Mutating an antibody Fv against a bacterial aldolase

The starting design is an antibody Fv, modelled with its heavy and light chains sitting against a largely helical surface of the target, 2,4-dihydroxyhept-2-ene-1,7-dioic acid aldolase from Alphaproteobacteria. All structures and binding outcomes here are predictions, with no measurements behind them.

Target: MTLTAHVPTGHASRYLQQLCKHWGHKFETDFDAQQGRIALPMGAVRMTAAPEALTVTIEPKGDADVEQFKQVVVAHLDRFAFREGPLTFDWQ

Starting design: VH: QVQLVQSGAEVKKPGSSVKVSCKASGYSKGVYVDSWVRQAPGQGLEWIGGIEPVIDMLNYNAKFQGRVTITVDKSTTTAYMELSSLRSEDTAVYFCARTVLSYNNVKENVWGQGTTVTVSS VL: DIQMTQSPSSLSASVGDRVTITCKASQSIIDWYAWYQQKPGKAPKFLIYAMSNLASGVPDRFSGSGSGTDFTLTISSLQPEDFATYFCQQDDMTPTTFGQGTKLEIK

In silico complex, binder last:
């Protein structure tokens, strides 16, 4: 099961790279300026950066707390968005 | 808001270990990192390590790698820092601190009162 | 490790003075700088995070600025309760590191 958020921002590539670098110290990650993936204990995170939006997809493991997984991703991306204020995550 | 209460002062001999506790009370919402920082008498602040429990992200300062263990007991909401093979330069006040990640413009950072550890022969 | 070097190590100033404390990182920092205030016998108190954001309850006479390797904390009009030691911190790279501190003495 996957969930996807569309995140409007002009800084998508920067946030993608910052998050992948931050978690790359501990978790398996692979990224460039447009795409990234991170293997967290609760499941996979994938990101695609476009000029006006960041697309974030989570793939929770079978017993993961999905709302907590969303919170982890949101809290860390919002950390990098200090210049523009809290990001809006439209999860589907 | 969360409050962090640490265990009491300790006097230790060189070569022994110390385990400092940090109990969280009150409400702490969101994702957080619990950190340990020490301050030798008249000196600055030195980061020991930290833990983000939700994702099991544990980091130690390389200076302490092999001598320090940071753990969390979620059932008692208590974090622990254990430092082994103590020497006189480990004499310091040891602080726990919690940073709660709510969103980028509001960051909660709460410190315990400190635990004095004295290492003397 | 990123070394954080504060200057001055100490300073004396009068109530009402404008005070500036600087911090220099040994390599460029992208986002995460913080400033702390510490009074004798107390835990550090969070003042400034992410370069220039005031922590909750911090008076607006405190401000932070800087980029790259050079960062400043400014107190625009010094008050008696501002005597303390001030620390900068980088939290951009592990290990997080602190400056050595600046002791601010007030008459």
């Amino acid at each position: 099961m996957t969930l996807t958020a569309h995140v409007p921002t002009g800084h998508a590539s920067r946030y993608l790279q910052q998050l992948c670098k931050h978690w790359g110290h501990k978790f398996e990650t692979d990224f460039d300026a447009q795409q990234g993936r991170i293997a967290l204990p609760m499941g996979a995170v994938r990101m695609t950066a476009a000029p006006e939006a960041l697309t974030v997809t989570i793939e929770p493991k079978g017993d993961a707390d999905v709302e907590q997984f969303k919170q982890v991703v949101v809290a860390h991306l919002d950390r990098f968005a200090f210049r523009e204020g809290p990001l809006t995550f439209d999860w589907q | 808001q969360v409050q962090l209460v640490q265990s009491g002062a300790e006097v230790k001999k060189p070569g022994s270990s110390v385990k400092v506790s940090c109990k969280a009370s009150g409400y702490s919402k969101g994702v957080y990192v619990d950190s340990w920082v020490r301050q030798a008498p008249g000196q600055g602040l030195e980061w020991i390590g930290g833990i983000e429990p939700v994702i099991d992200m544990l980091n130690y300062n390389a200076k302490f790698q092999g001598r320090v263990t940071i753990t969390v007991d979620k059932s008692t909401t208590t974090a622990y820092m254990e430092l082994s093979s103590l020497r006189s330069e480990d004499t310091a006040v040891y602080f726990c601190a919690r940073t709660v990640l709510s969103y980028n413009n509001v960051k909660e950072n709460v410190w315990g009162q400190g635990t004095t550890v004295t290492v003397s022969s | 490790d990123i070394q954080m070097t504060q200057s001055p190590s100490s300073l004396s100033a009068s109530v009402g003075d404008r005070v500036t404390i600087t911090c220099k990182a040994s390599q460029s920092i992208i986002d995460w700088y913080a400033w702390y205030q510490q009074k004798p016998g107390k835990a550090p108190k969070f003042l400034i995070y992410a370069m220039s954001n005031l922590a909750s309850g911090v008076p607006d006479r405190f401000s932070g600025s800087g980029s790259g390797t050079d960062f400043t904390l400014t107190i625009s009009s010094l008050q008696p309760e501002d005597f303390a030691t001030y620390f900068c911190q980088q939290d951009d790279m592990t290990p997080t590191t602190f400056g050595q501190g600046t002791k601010l003495e007030i008459k």

Numbering is sequential along each chain, and binder residues are marked heavy or light. Heavy I55 and M57, in CDR-H2, cover target W23 and F27. Heavy V31, V54 and L101 lie along the target helix spanning Q68 to H76, and heavy E52 hydrogen-bonds to target H76. Light W32 and D91 meet target R79, with the like-charged heavy K107 nearby, while light D31 and A50 rest against target F82. Each trial mutates the best design so far, called the parent.

1. The mutations are I to L at heavy position 55, D to L at light 31 and N to D at light 53. Heavy I55 contacts target W23, F27, M42 and V72; light D31 rests on target F82, which light N53 grazes. With these swaps, does the binder hold on any differently? Result: Yes, its predicted hold is far weaker. No reliable pose emerges, so contacts cannot explain the loss, and no single mutation can be blamed.

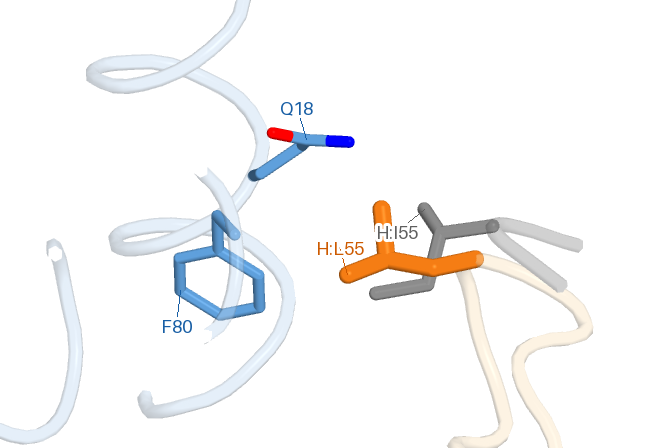
I to L at heavy 55, with the parent overlaid on the new pose, the old side chain gray, the new one orange, and target Q18 and F80 blue. In every panel, a dashed line is a polar contact in that particular model; a bond that most other predictions lack is treated as absent in the text.

2. Heavy V31, in CDR-H1, sits against target Q71, V72 and A75. Does V to Q at position 31 weaken or strengthen the association? Result: It greatly weakens the predicted association. The binder can no longer be placed with confidence. A longer, polar side chain probably fits poorly where the compact valine meets the helix.

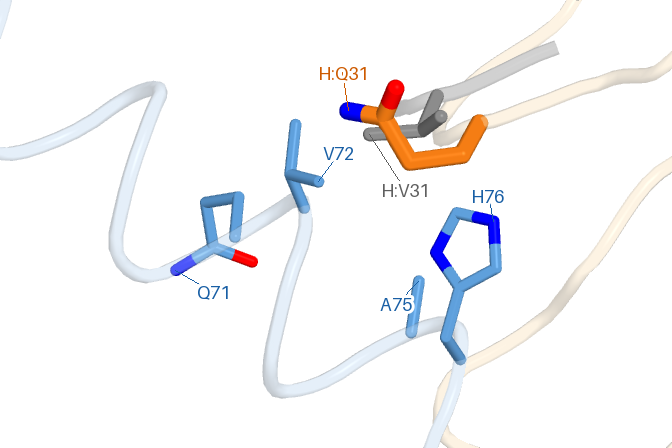
V to Q at heavy 31, with target Q71, V72, A75 and H76.

3. Heavy D56 just brushes target K26. For binding, is D to Y at position 56 an upgrade or a downgrade? Result: A predicted downgrade. The tyrosine finds no stable contact, and the pose shifts. The aspartate may help orient the loop through a loose attraction to the lysine.

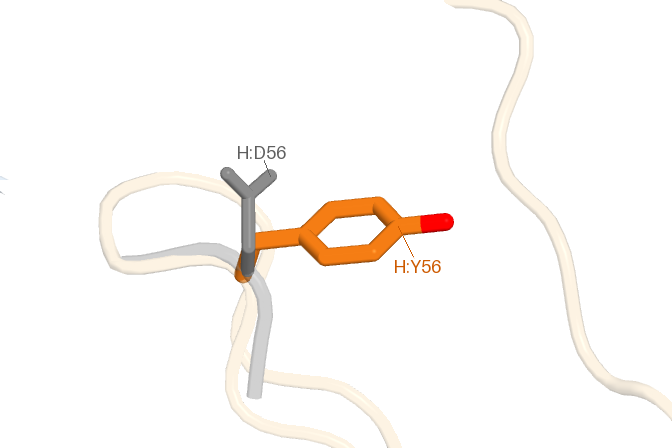
D to Y at heavy 56, with no target residue near enough to show.

4. Heavy M57 lies against target W23, K26 and F27. Does M to H at position 57 make the binder less effective? Result: Yes, less effective in the model. Histidine keeps those neighbors and adds target H22, while heavy K107 is no longer close to target R79. These contacts do not explain the loss; flexible, nonpolar methionine may simply suit the aromatic patch better.

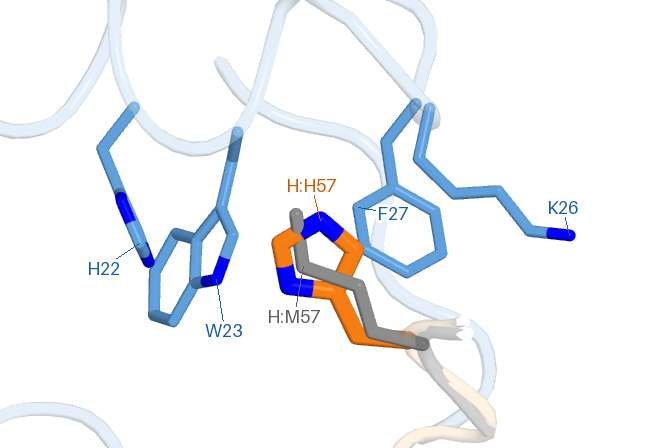
M to H at heavy 57, with target H22, W23, K26 and F27.

5. Heavy N105, in CDR-H3, skims target F82, G85 and P86. Where does N to I at position 105 belong: stronger binder, weaker binder or no change? Result: A weaker predicted binder. Isoleucine makes no lasting contact, so it may add hydrophobic surface that the target does not bury.

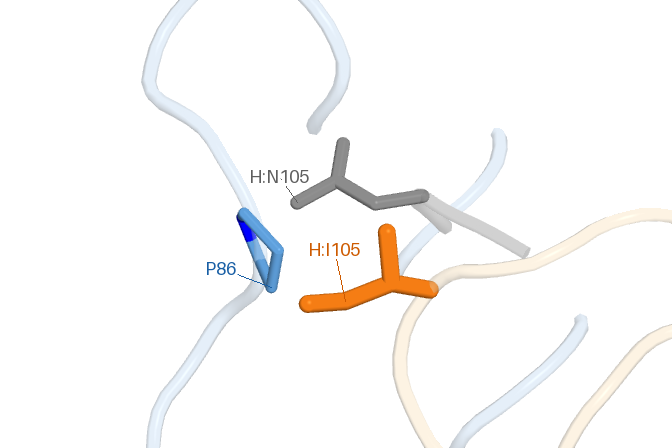
N to I at heavy 105, with target P86 and the parent overlaid on the new pose.

6. Light I30, in CDR-L1, has no consistent contact with the target. Is the variant with I to E at position 30 worse at binding than the parent? Result: No, it is predicted to be better and becomes the parent. The glutamate grazes target Q18, and a backbone hydrogen bond appears between heavy L58 and target K26. A polar residue may suit this rim of the interface, though the benefit could be indirect.

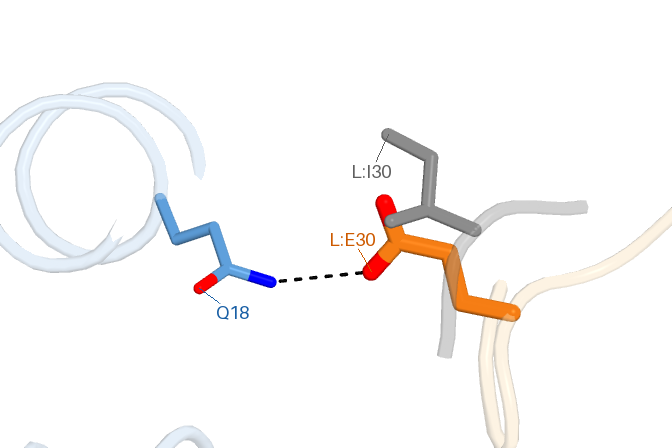
I to E at light 30, with target Q18.

7. This trial combines V to I at heavy position 54, N to I at heavy 105 and M to L at light 93. Heavy V54 touches target Q68 and V72, heavy N105 now meets target D78, and light M93 has no regular partner. Does the binder's grip change? Result: Yes, the modelled grip loosens. Heavy I54 retains only target Q68, heavy I105 meets target G85 instead, and light L93 stays unengaged. Losing the contact with target V72 may matter, as may heavy I105, already unfavorable alone.

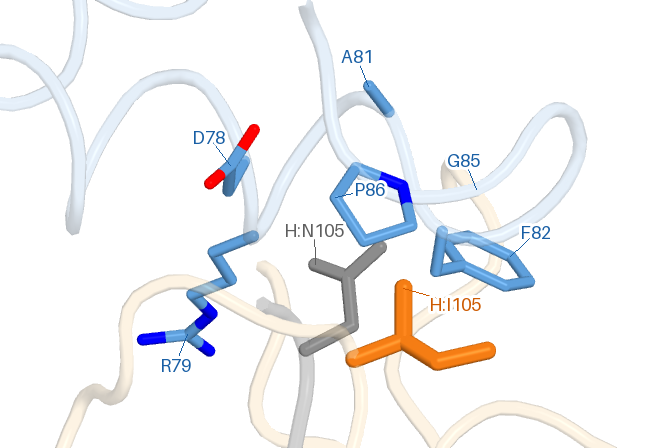
N to I at heavy 105, with target D78, F82, G85 and P86 among its neighbors.

8. The mutations are L to I at heavy position 101, S to G at heavy 102 and T to D at light 94. Heavy L101 now only brushes target A75, and the others make no stable contact. Is this an upgrade or a downgrade for binding? Result: A computed upgrade, and all three carry forward. Heavy I101 nestles against target A75, H76 and R79; heavy G102 skims target A75, D78 and R79; light D94 stays free. Heavy Y103 trades target V74 for D78, F82 and G85, while light D91 loses its backbone hydrogen bond to target R79. Together, the mutations may let CDR-H3 settle more closely on the helix.

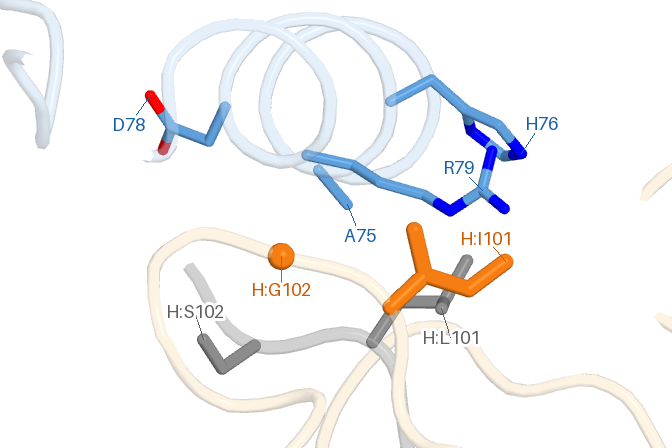
L to I at heavy 101 and S to G at heavy 102, with target A75, H76, D78 and R79.

9. Heavy Y32 has no persistent partner on the target. Does Y to N at position 32 weaken or strengthen the association? Result: It weakens it in the prediction. Asparagine finds no partner either, and a new salt bridge from light E30 to target R14 does not explain a loss. The tyrosine ring may support the loop that presents heavy V31.

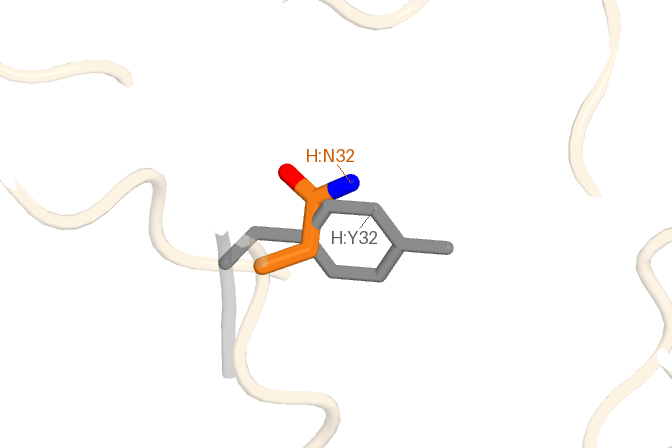
Y to N at heavy 32, with no target residue close enough to draw.

10. This trial makes I to L at heavy position 55, Y to P at heavy 103 and Y to L at light 33. Heavy I55 covers target W23, F27, M42 and V72; heavy Y103 meets target D78, F82, G85 and P86; light Y33 is unengaged. Is the binder less effective? Result: Yes, it is expected to bind less well. Heavy L55 keeps the patch and adds target L40, while heavy P103 contacts target V74, A75 and D78. Light D31 loses a salt bridge to target R14. Proline may distort CDR-H3, but its effect is not isolated here.

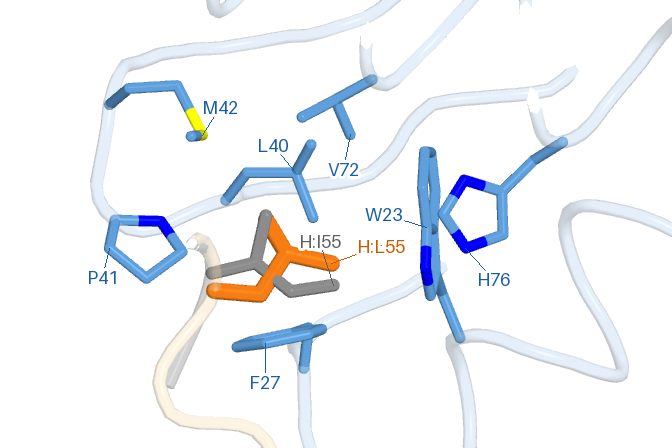
I to L at heavy 55, with target residues including W23, F27, L40, M42 and V72.

11. Light M51, in CDR-L2, makes glancing contact with target R83. Does M to V at position 51 give a stronger binder, a weaker binder or no change? Result: Essentially no predicted change, so the parent stays. Valine has no regular target contact, and the bridge from light D31 to target R14 disappears, suggesting that neither interaction matters much here.

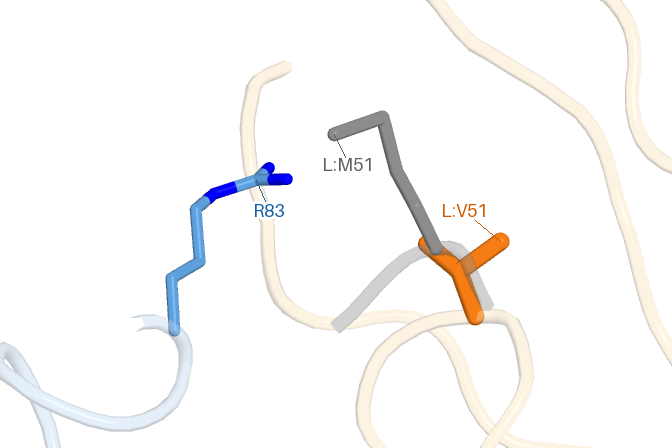
M to V at light 51, with target R83.

12. The mutations are Y to A at heavy position 103, V to L at heavy 106 and M to L at light 93. Only heavy Y103 engages the target, at D78, F82, G85 and P86. Does this variant bind worse than the parent? Result: No, its computed binding is better, making it the new parent. Heavy A103 keeps target D78 and P86, heavy L106 remains free, and light L93 reaches target H22 and R79. Heavy N104 now leans on target F82 and hydrogen-bonds to its backbone. Light D31 leaves target R14, F82 and R83 for a salt bridge with R79. Removing the bulky ring may make room for heavy N104, though no mutation earns sole credit. Light L93 was unengaged in trial 7, so its role seems to depend on its surroundings.

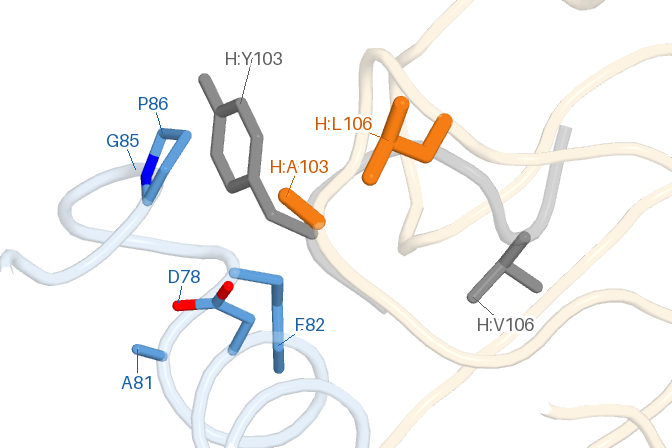
Y to A at heavy 103 and V to L at heavy 106, with target D78, A81, F82, G85 and P86.

13. This trial combines V to K at heavy position 54, M to D at heavy 57 and D to E at light 94. Heavy V54 contacts target Q68 and V72; heavy M57 spans target H22, W23, K26 and F27; light D94 grazes target H22 and H25. Does the binder hold on differently? Result: Yes, far less well in the model. Heavy K54 keeps only target Q68, heavy D57 only target F27, and light E94 has no stable partner. Heavy N104 also lets go of target F82. Placing charges against hydrophobic surface is a likely cause.

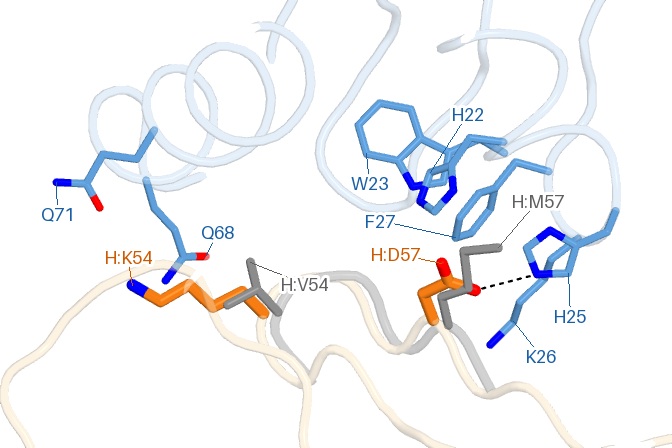
M to D at heavy 57 and V to K at heavy 54, with target residues including H22, W23, K26, F27 and Q68.

14. The heavy chain takes K to T at position 29, E to K at 52 and D to Q at 56. Heavy K29 is unengaged, heavy E52 hydrogen-bonds to target H76, and heavy D56 brushes target K26. Does the association weaken or strengthen? Result: It is predicted to weaken sharply. The pose is too uncertain to assign contacts. Reversing the charge at heavy 52 plausibly disrupts its hydrogen bond, but the other mutations may contribute.

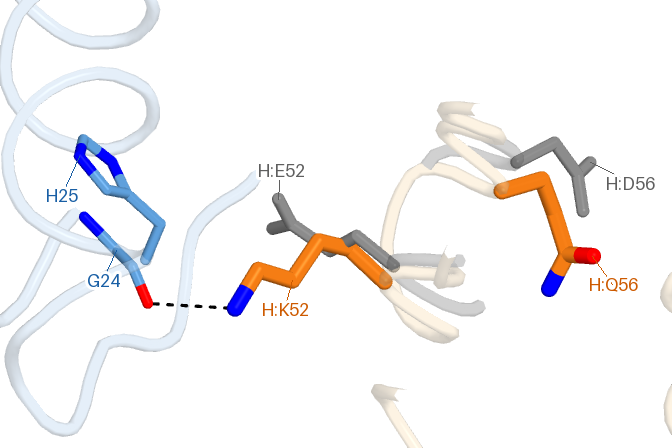
E to K at heavy 52 and D to Q at heavy 56, with target G24 and H25 and the parent overlaid on the new pose.

15. Heavy A103 rests against target D78 and P86. For binding, is A to P at position 103 an upgrade or a downgrade? Result: A modelled downgrade. Proline retains only target D78, heavy N104 loses its hold on target F82, and light D31 moves from target R79 back to F82 and R83. Proline's constrained backbone probably disfavors the loop shape that positions heavy N104.

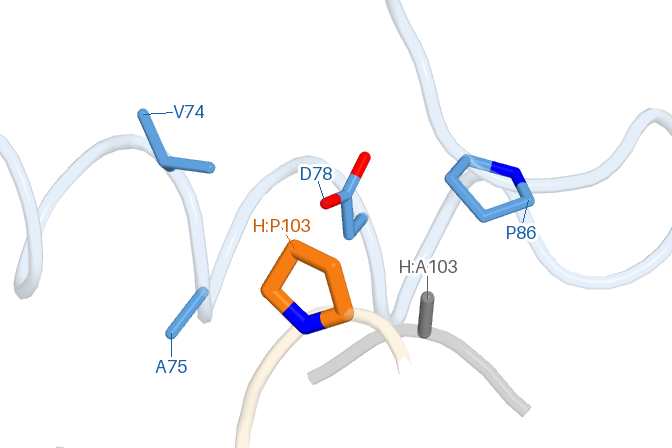
A to P at heavy 103, with target V74, A75, D78 and P86.

16. The mutations are G to S at heavy position 102, N to D at heavy 104 and L to I at light 93. Heavy G102 skims target A75, D78 and R79; heavy N104 bonds to the backbone of target F82; light L93 touches target H22 and R79. Is binding worse than the parent's? Result: Yes, it is predicted to be worse. Heavy S102 brushes only target A75, heavy D104 and light I93 disengage, and light D31 again leaves target R79. Aspartate cannot donate a hydrogen bond as asparagine's amide does, which may explain part of the loss.

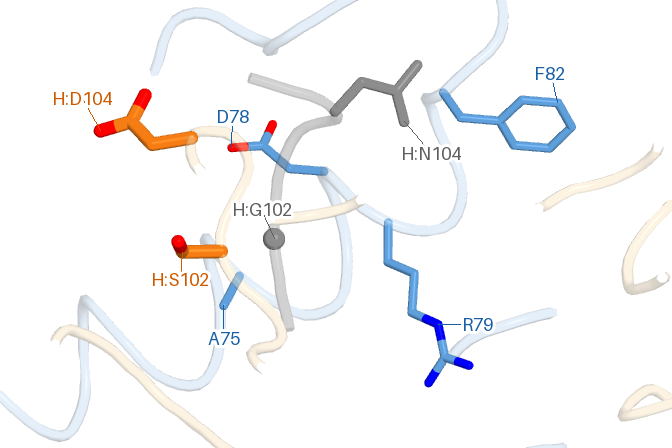
G to S at heavy 102 and N to D at heavy 104, with target A75, D78, R79 and F82.

The best design comes from trial 12, with a confidently modelled interface and far better predicted binding than the start. It carries heavy I101, G102, A103 and L106, and light E30, L93 and D94.

Final design: VH: QVQLVQSGAEVKKPGSSVKVSCKASGYSKGVYVDSWVRQAPGQGLEWIGGIEPVIDMLNYNAKFQGRVTITVDKSTTTAYMELSSLRSEDTAVYFCARTVIGANNLKENVWGQGTTVTVSS VL: DIQMTQSPSSLSASVGDRVTITCKASQSIEDWYAWYQQKPGKAPKFLIYAMSNLASGVPDRFSGSGSGTDFTLTISSLQPEDFATYFCQQDDLDPTTFGQGTKLEIK

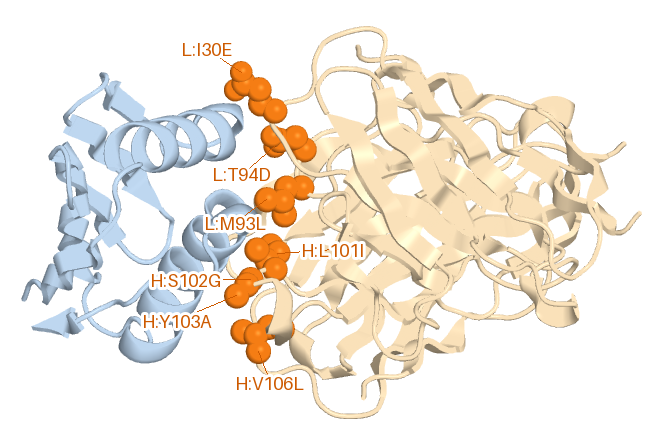
The whole final complex, with the target pale blue, the binder pale orange and side chains changed from the start as orange spheres.

What does this target want from a binder? The predictions favor nonpolar side chains at heavy 31, 54, 55 and 57, covering the surface around target W23, F27 and V72, with heavy E52 bonding to target H76. In CDR-H3 they favor heavy I101 against the helix, small residues at heavy 102 and 103, and an amide at heavy 104 for the backbone of target F82, though much of that evidence comes from combined mutations. Around target R79, the best model places acidic light D31, D91 and D92 beside hydrophobic light W32 and L93. At the rim, glutamate is preferred to isoleucine at light 30.

The predictions disfavor glutamine at heavy 31, histidine at heavy 57, proline at heavy 103, and combinations that put charges at heavy 54 and 57 or lysine at heavy 52. Sparse contact does not make a position safe to change: single mutations of heavy Y32, D56 and N105 each weaken predicted binding.